Designing a small protein binder for restriction endonuclease subunit S

The target is restriction endonuclease subunit S from Lysinibacillus, possibly a single domain of it.

Target sequence: MCFLQLGDIADIRSGMVITRKKAMNKNEVKATYDMFTLKNVDALNEPFEQFQSNGVLSPQHFTEEGDILFRLNYPYSATYIDASKKQLLIPSTFAVIKVQVDFFLPEYVAWYLNTAFAKKELEKGQSGTKIPSTNKTTLNAIPIEQIAIEKQRSIVQLYKLHLQEKQLLTSLIEEKEKLFQAQTNKVLQGI

Starting binder sequence: MDDEEYIEFYKFRLEMIDRKLIRLKEYIESSDDDDDDEEDKEEKLEIIEELREIIKRLLRMLDNGDEDLNLEIVFKYILFFREDVKDLRRQVR

The predicted pose of the binder on its target:
């Protein structure tokens, strides 16, 4: 098995401390941006939060296709940024991971960072009374398995299908819960 | 709560955040450096001082009853500052 450290194949930086540029009133607003938040990590098609800036922000603070946004507080998650999620302001809640080599697919790296193996590496040493967090140093040290690019593509396709199925099943569970609550309320009112 | 109780509560919250930023600044200043860490350290210290200046401005506006500042905006700043302190602490570990 061949492993490389994440920091050897990718650049990792923190998102922006957006409070520095928050407008205090309507007269200060110079630009309004869509922002990636925790609401967008686990839900497809959630609207993006609006951020009212007192200045025009540099392009470096926004998502690009191929970026991986990593949630730095437990529960850890990696989100691959496709073309539909580009140009979103990135707050310091997230790290931005940019794969710099062509023998790793960014979507494969995002999948790998979401595996139980990678999460075990992030969480090791703590059976704790505190919710763990991680940092850039720990992220850089995560071992990523190097496999053939064709295998990476196969995993990415399976992962995309898995995420779609998971979303559909979650939606079904939510609808069935609503139905059950409505049914029990109807019985309660009938008594 | 009436507006006066919200103002005193938000001033207290802003002052507590400012104290946390002071402690974080002191922690960063006491750490050992090399050349690569020094530039990153200076950036973090600049961010902290910038956040502290924003807090001072908010406190002055609350004391003066500035009509351009509403309490909903102050509350949003407090939420952002709390996340900023967490995020900065994480970066310096």
């Amino acid at each position: 098995m061949c492993f490389l450290q994440l920091g050897d194949i990718a650049d990792i930086r923190s998102g922006m401390v957006i409070t520095r540029k928050k407008a205090m009133n309507k007269n200060e607003v110079k630009a309004t941006y869509d922002m990636f938040t925790l609401k967008n990590v686990d839900a497809l098609n959630e609207p993006f939060e609006q951020f009212q800036s007192n200045g025009v922000l540099s392009p470096q603070h926004f998502t690009e296709e191929g970026d991986i946004l990593f949630r730095l507080n437990y529960p850890y998650s990696a989100t691959y940024i496709d073309a539909s999620k580009k140009q979103l302001l990135i707050p310091s809640t997230f790290a931005v991971i940019k794969v710099q080599v062509d023998f790793f697919l960014p979507e494969y790296v995002a999948w790998y960072l979401n595996t139980a193996f990678a999460k075990k590496e992030l969480e090791k040493g703590q059976s704790g009374t505190k919710i763990p967090s991680t940092n850039k140093t720990t992220l850089n040290a995560i071992p990523i398995e190097q496999i053939a690019i064709e295998k990476q593509r196969s995993i990415v396709q399976l992962y995309k299908l898995h995420l779609q199925e998971k979303q559909l099943l979650t939606s079904l569970i939510e609808e069935k819960e609503k139905l059950f609550q409505a049914q029990t309320n109807k019985v309660l009112q009938g008594i | 709560m009436d507006d006066e109780e919200y103002i005193e509560f938000y001033k207290f919250r802003l002052e507590m955040i400012d104290r946390k930023l002071i402690r974080l600044k002191e922690y960063i200043e006491s750490s050992d450096d090399d050349d690569d860490d020094e530039e990153d350290k200076e950036e973090k210290l600049e961010i902290i001082e910038e956040l502290r200046e924003i807090i001072k401005r908010l406190l002055r506006m609350l004391d003066n009853g500035d009509e351009d500042l509403n309490l909903e905006i102050v509350f949003k700043y407090i939420l952002f500052f709390r996340e900023d302190v967490k995020d900065l602490r994480r970066q310096v570990r």

All structures and binding effects here are computed estimates that only experiments could confirm.

1. The starting binder is the first template, and mutating its Asp84 to Glu gives a mutant that scores far below it. In the template, Asp84 on helix 3 rests against target Val17 and hydrogen bonds to target Thr19. The mutant cannot be placed reliably on the target. Glu keeps the charge but adds a methylene group, which suggests that side-chain length matters here.

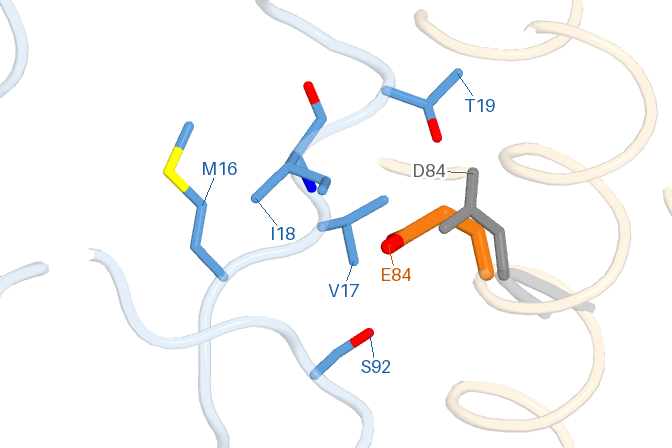
Asp84 to Glu, overlaid on the template's pose near target Val17, Thr19 and Ser92, with the old side chain gray, the new one orange and target residues blue. Here and below, any dashes link polar atoms that lie close in one sampled model; the description keeps to bonds found in a majority of the models.

2. Combining Asp68 to Asn, Ile73 to Thr and Asp84 to Glu is expected to give a much weaker binder. In the template, loop residue Asp68 only grazes target Met24 and Asn25, while Ile73 on helix 3 leans on Met24. Again, no dependable pose emerges. Glu84 has this effect by itself, so the mutant says little about the other two mutations.

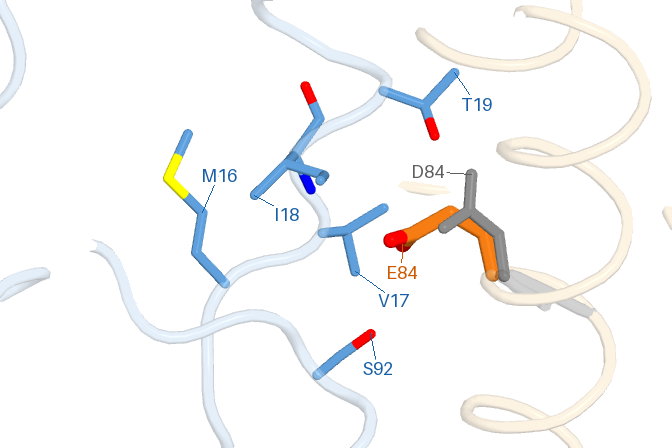
Asp84 to Glu, superimposed on the template's pose beside target Val17, Ile18 and Thr19.

3. With Ile47 to Gln, Leu58 to Val and Arg90 to Ser, the mutant scores far below the template. On helix 2, Ile47 normally touches target Val17 and Arg20, and Leu58 touches target Met24. Arg90, on helix 3, lies against target Leu72. Each replacement is more polar or shorter and could give up nonpolar contact, but the mutant's pose is too uncertain to show which matters.

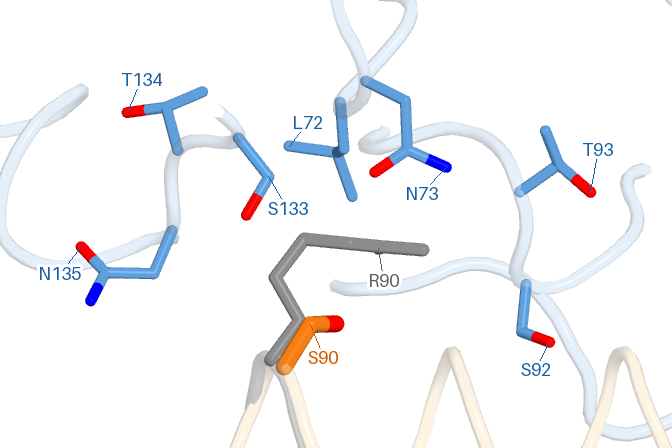
Arg90 to Ser, laid onto the template's pose near target Leu72, Asn73 and Ser133.

4. Leu58 to Phe, Asp68 to Gln and Asp87 to Ser together are expected to make a far weaker binder. Phe58 still meets target Met24, and Gln68 has no lasting contact. On helix 3, Ser87 keeps the hydrogen bond to target Ser92 but loses the one to the backbone of target Thr93. The binder gains contacts with target Ser14 and Thr137, while its Ile54, Arg57 and Ile73 lose their hold on target Arg20, Glu28 and Met24, respectively. The bulky Phe may push that end of the interface apart, though it is not tested alone.

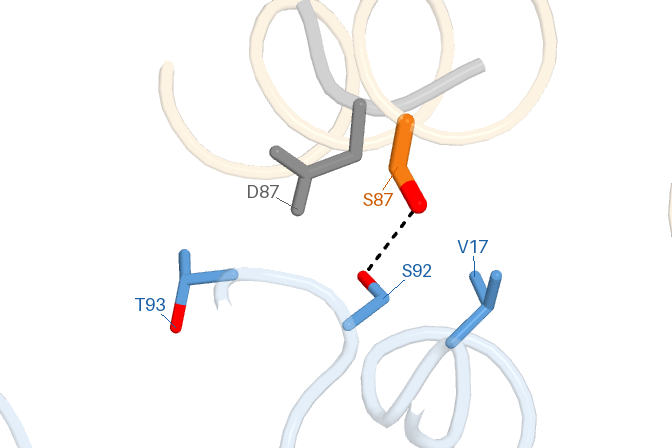
Asp87 to Ser, with target Val17, Ser92 and Thr93.

5. Changing Asp33 to Pro leaves the score about level with the template. Neither side chain makes steady contact with the target from this binder loop. Proline restricts the backbone, and the loop appears to tolerate that, but the mutation is not kept.

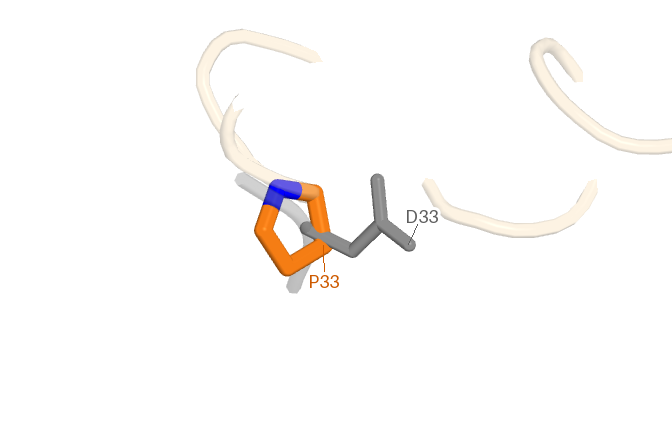
Asp33 to Pro, with no target residue close enough to draw.

6. The mutant carrying Leu58 to Trp, Tyr77 to Phe and Phe80 to Leu is expected to be a much weaker binder. In the template's helix 3, Tyr77 lies across target Thr19, Lys22 and Met24 and hydrogen bonds to the Lys22 backbone, while Phe80 covers target Thr19, Lys22 and Phe51. Phe at 77 lacks the hydroxyl for that bond, and Trp at 58 may crowd Met24. With no trustworthy pose, these explanations cannot be separated.

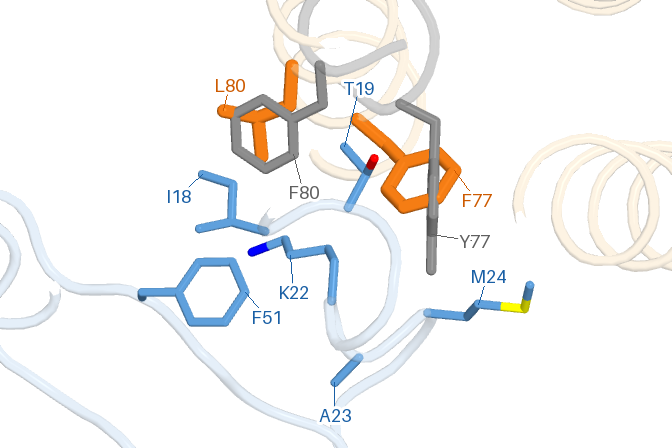
Tyr77 to Phe and Phe80 to Leu, near target Thr19, Lys22, Met24 and Phe51.

7. Leu58 to Ile, Phe81 to Leu and Arg93 to His yield a mutant that scores much like the template, which stays in place. Ile58 preserves the contact with target Met24, and Leu81 on helix 3 preserves that with target Thr19, so these hydrophobic swaps seem tolerable. At the binder's C-terminus, His93 only brushes target Asn135, losing a backbone hydrogen bond, and binder Ile54 slips off target Arg20. Neither loss has an evident net cost.

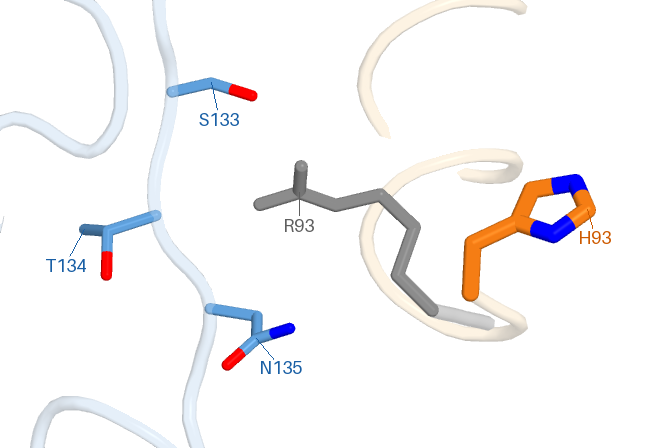
Arg93 to His, beside target Ser133, Thr134 and Asn135.

8. Mutating Ile47 to Ala, Glu50 to Ser and Asp84 to Ala drops the score far below the template's. These shorter side chains offer less surface to target Val17 and Arg20. They also cannot form the salt bridge from Glu50, on helix 2, to Arg20, or the side-chain hydrogen bond from Asp84 to target Thr19. No convincing pose is found, and the loss cannot be assigned to any one mutation.

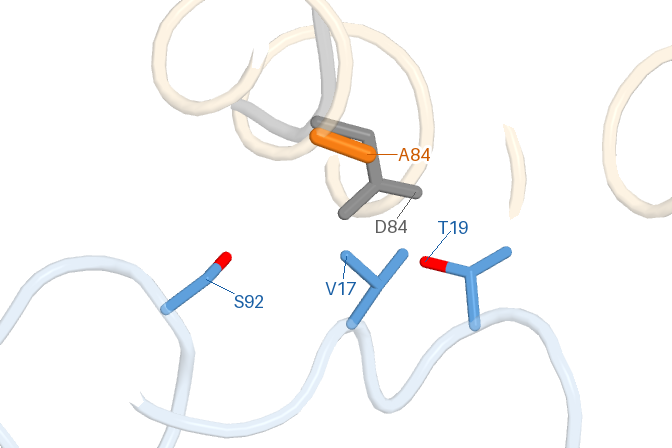
Asp84 to Ala, overlaid on the template's pose with target Val17, Thr19 and Ser92.

9. Asp63 to Ala, Lys76 to Glu and Arg90 to Asn produce a mutant that is expected to be a stronger binder. Position 63, on helix 2, has no steady target contact in either form. On helix 3, Lys76 sits at the edge of the like-charged target Lys22, whereas Glu76 forms a salt bridge with it. Asn90 trades the contact with target Leu72 for a hydrogen bond to target Asn73 and a contact with target Ser133. Both new polar pairings plausibly help, although neither is isolated. This mutant becomes the template.

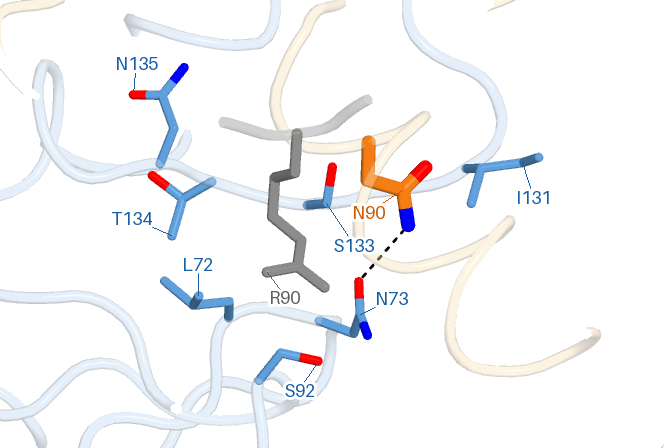
Arg90 to Asn, among target Leu72, Asn73, Ser133 and Asn135.

10. Adding Asp68 to Asn, Phe80 to Asn and Gln91 to Glu gives a mutant that scores above the new template. Position 68 stays clear of the target. Asn80 retains only target Thr19 from the broad patch that Phe covered, so the ring is evidently dispensable here. Near the end of helix 3, Gln91 makes only glancing contacts, but Glu91 hydrogen bonds to target Ser14 and forms a salt bridge with target Lys136. Binder Asn90 also gains a backbone hydrogen bond to target Asn135. Firmer anchoring of this end may explain the gain, and all three mutations enter the template.

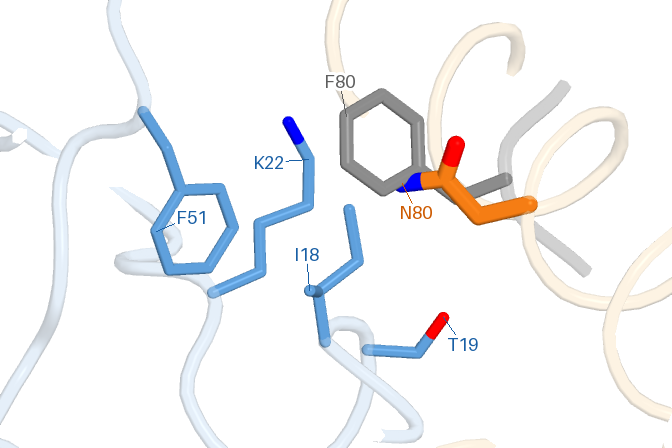
Phe80 to Asn, with target Ile18, Thr19, Lys22 and Phe51.

11. A far weaker binder is expected from Ile54 to Trp, Glu76 to Arg and Glu91 to His. In the template, Ile54 on helix 2 rests on target Arg20, where Trp may be too large. Arg76 would put a positive charge beside target Lys22, and His91 removes the negative partner of target Lys136. Any of these could contribute, since the mutant has no reliable pose to inspect.

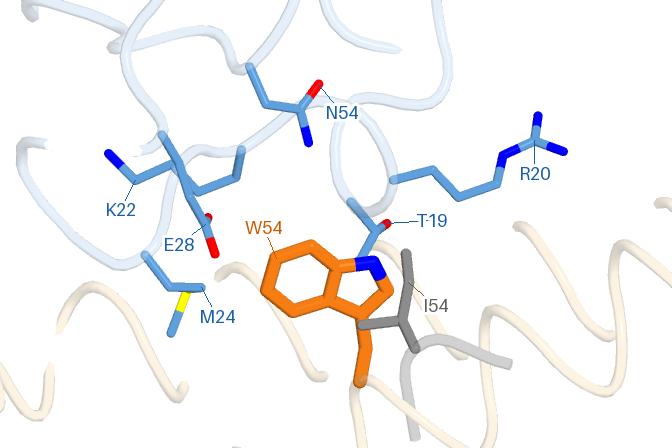
Ile54 to Trp, near target Thr19, Arg20, Met24 and Glu28.

12. The single mutation Asp87 to Leu scores above the template. Asp87 hydrogen bonds to target Ser92 and the Thr93 backbone, whereas Leu87 nestles against target Leu72 and Thr93. Its neighbors adjust: binder Glu83 now hydrogen bonds to target Asn73 in place of Asn90 and touches Thr93. Binder Glu91 gives up its bond to target Ser14 and its salt bridge with Lys136, settling against target Asn135. The likely lesson is that covering nonpolar surface, without the cost of stripping water from a carboxylate, can outweigh several polar bonds. Leu87 is carried forward.

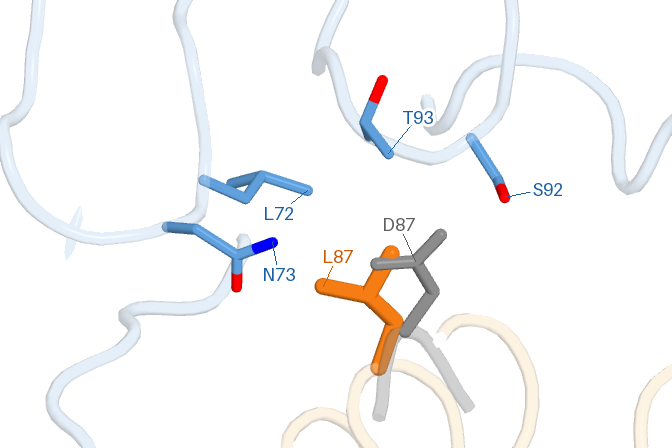
Asp87 to Leu, with target Leu72, Asn73, Ser92 and Thr93.

13. With binder Met16 to Glu, Glu39 to Ala and Ile48 to Val, expected binding is essentially unchanged. Position 16 is on helix 1 and the others are on helix 2, and none touches the target steadily before or after. That probably explains the neutral result, and the template is retained.

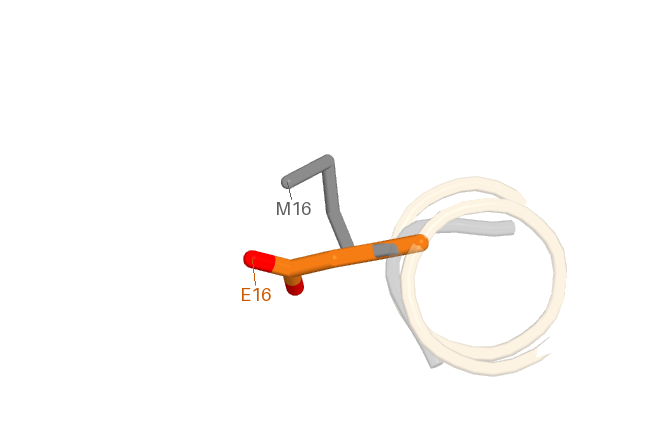
Binder Met16 to Glu, with no target residue near enough to appear.

14. Leu58 to Ile, now on its own, scores about the same as the template. Both isomers sit against target Met24, offering similar hydrophobic bulk to its flexible side chain. This agrees with mutant 7, and Leu58 stays.

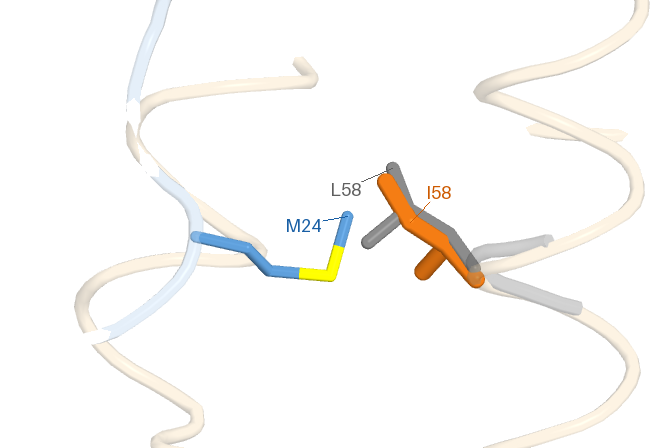
Leu58 to Ile, next to target Met24.

15. Glu46 to Asp, Glu50 to Asp and Ile73 to Thr make a mutant expected to bind about as well as the template. Asp46, on helix 2, comes just within reach of target Arg20, and Asp50 maintains the salt bridge to it. The long arginine can presumably accommodate either acid. Thr73 still touches target Met24, further suggesting that Glu84 drives the result of mutant 2. None of these mutations is adopted.

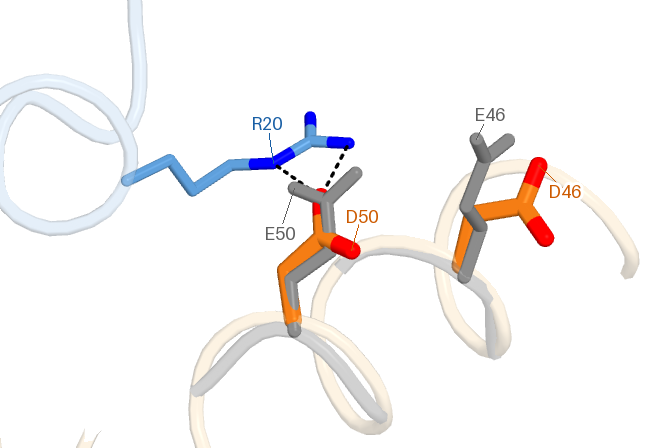
Glu50 to Asp and Glu46 to Asp, beside target Arg20.

16. The combination of Glu76 to Met, Arg89 to Met and Glu91 to Lys scores far below the template. Met76 cannot form the salt bridge with target Lys22, and position 89 on helix 3 makes no steady contact either way. Glu91 lies against target Asn135 and Lys136 and hydrogen bonds to the Lys136 backbone, but Lys91 merely skims target Ser14. Binder Leu87 gains contact with target Ser92, while Asp84 loses target Val17. As in mutant 11, both acids near target lysines are removed together, so either or both may matter.

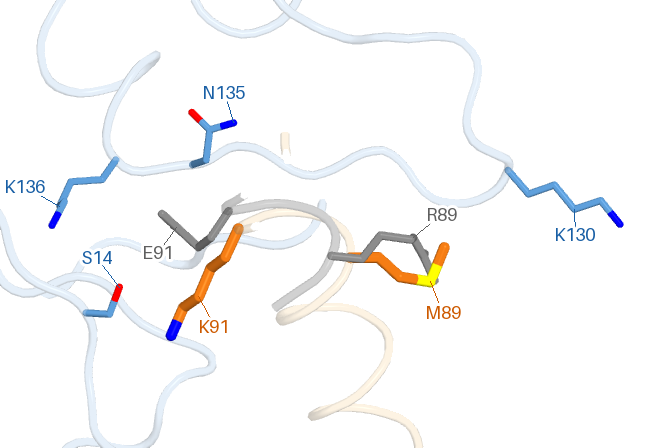
Glu91 to Lys and Arg89 to Met, with target Ser14, Lys130, Asn135 and Lys136.

17. On the current template, Asp84 to Glu is expected to give a weaker binder, and Asp84 is kept. The penalty is smaller than in mutant 1, and this time the complex can be modelled. Glu84 retains the contact with target Val17 and the hydrogen bond to target Thr19, and even adds bonds to the backbone of target Ile18 and Thr19. These contacts do not explain the decline. The longer side chain may be strained, and extra hydrogen bonds clearly do not guarantee a better prediction.

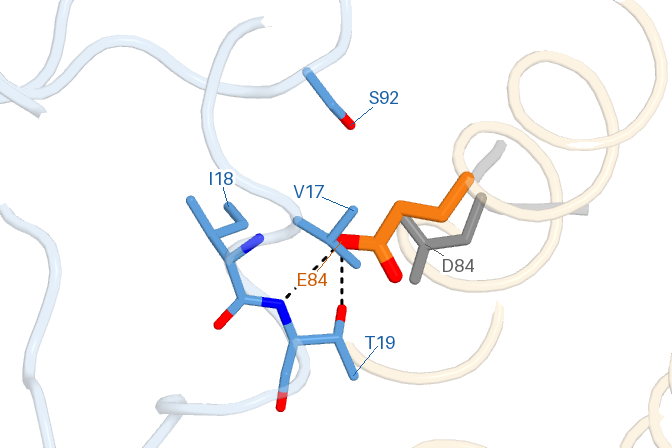
Asp84 to Glu, with target Val17, Ile18, Thr19 and Ser92.

The best design is mutant 12, which has a confidently predicted interface and is expected to be a much stronger binder than the starting sequence. It carries Asp63 to Ala, Asp68 to Asn, Lys76 to Glu, Phe80 to Asn, Asp87 to Leu, Arg90 to Asn and Gln91 to Glu.

Final binder sequence: MDDEEYIEFYKFRLEMIDRKLIRLKEYIESSDDDDDDEEDKEEKLEIIEELREIIKRLLRMLANGDENLNLEIVFEYILNFREDVKLLRNEVR

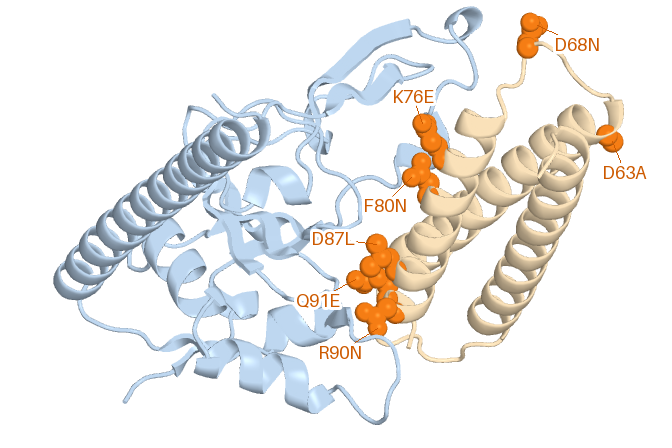
The whole final complex, with the target pale blue, the binder pale orange and side chains that differ from the start as orange spheres.

The predictions favor a binder that engages this target through helices 2 and 3. Medium-sized hydrophobic residues at binder positions 47, 51, 54 and 58 cover target Val17, Thr19, Arg20 and Met24, assisted by Ile or Thr at 73 and Phe or Leu at 81. Binder Tyr77 supplies both a ring and a hydrogen bond to the target Lys22 backbone. The single mutations give the firmest preferences: Asp over Glu at 84, facing target Thr19, and Leu over Asp at 87, facing target Leu72 and Thr93.

Around this core, the predictions favor complementary charges: Glu or Asp at 50 for target Arg20, Arg at 57 for target Glu28, Glu at 76 for target Lys22, and Glu at 91 near target Lys136. Binder Glu83 and Asn90 provide hydrogen bonds to target Asn73, Ser133 and Asn135, and Asn is sufficient at 80. They disfavor large aromatics at 54 or 58, replacing the acids at 76 and 91, and trimming the side chains that meet target Val17 and Arg20, although these warnings all rest on combined mutations.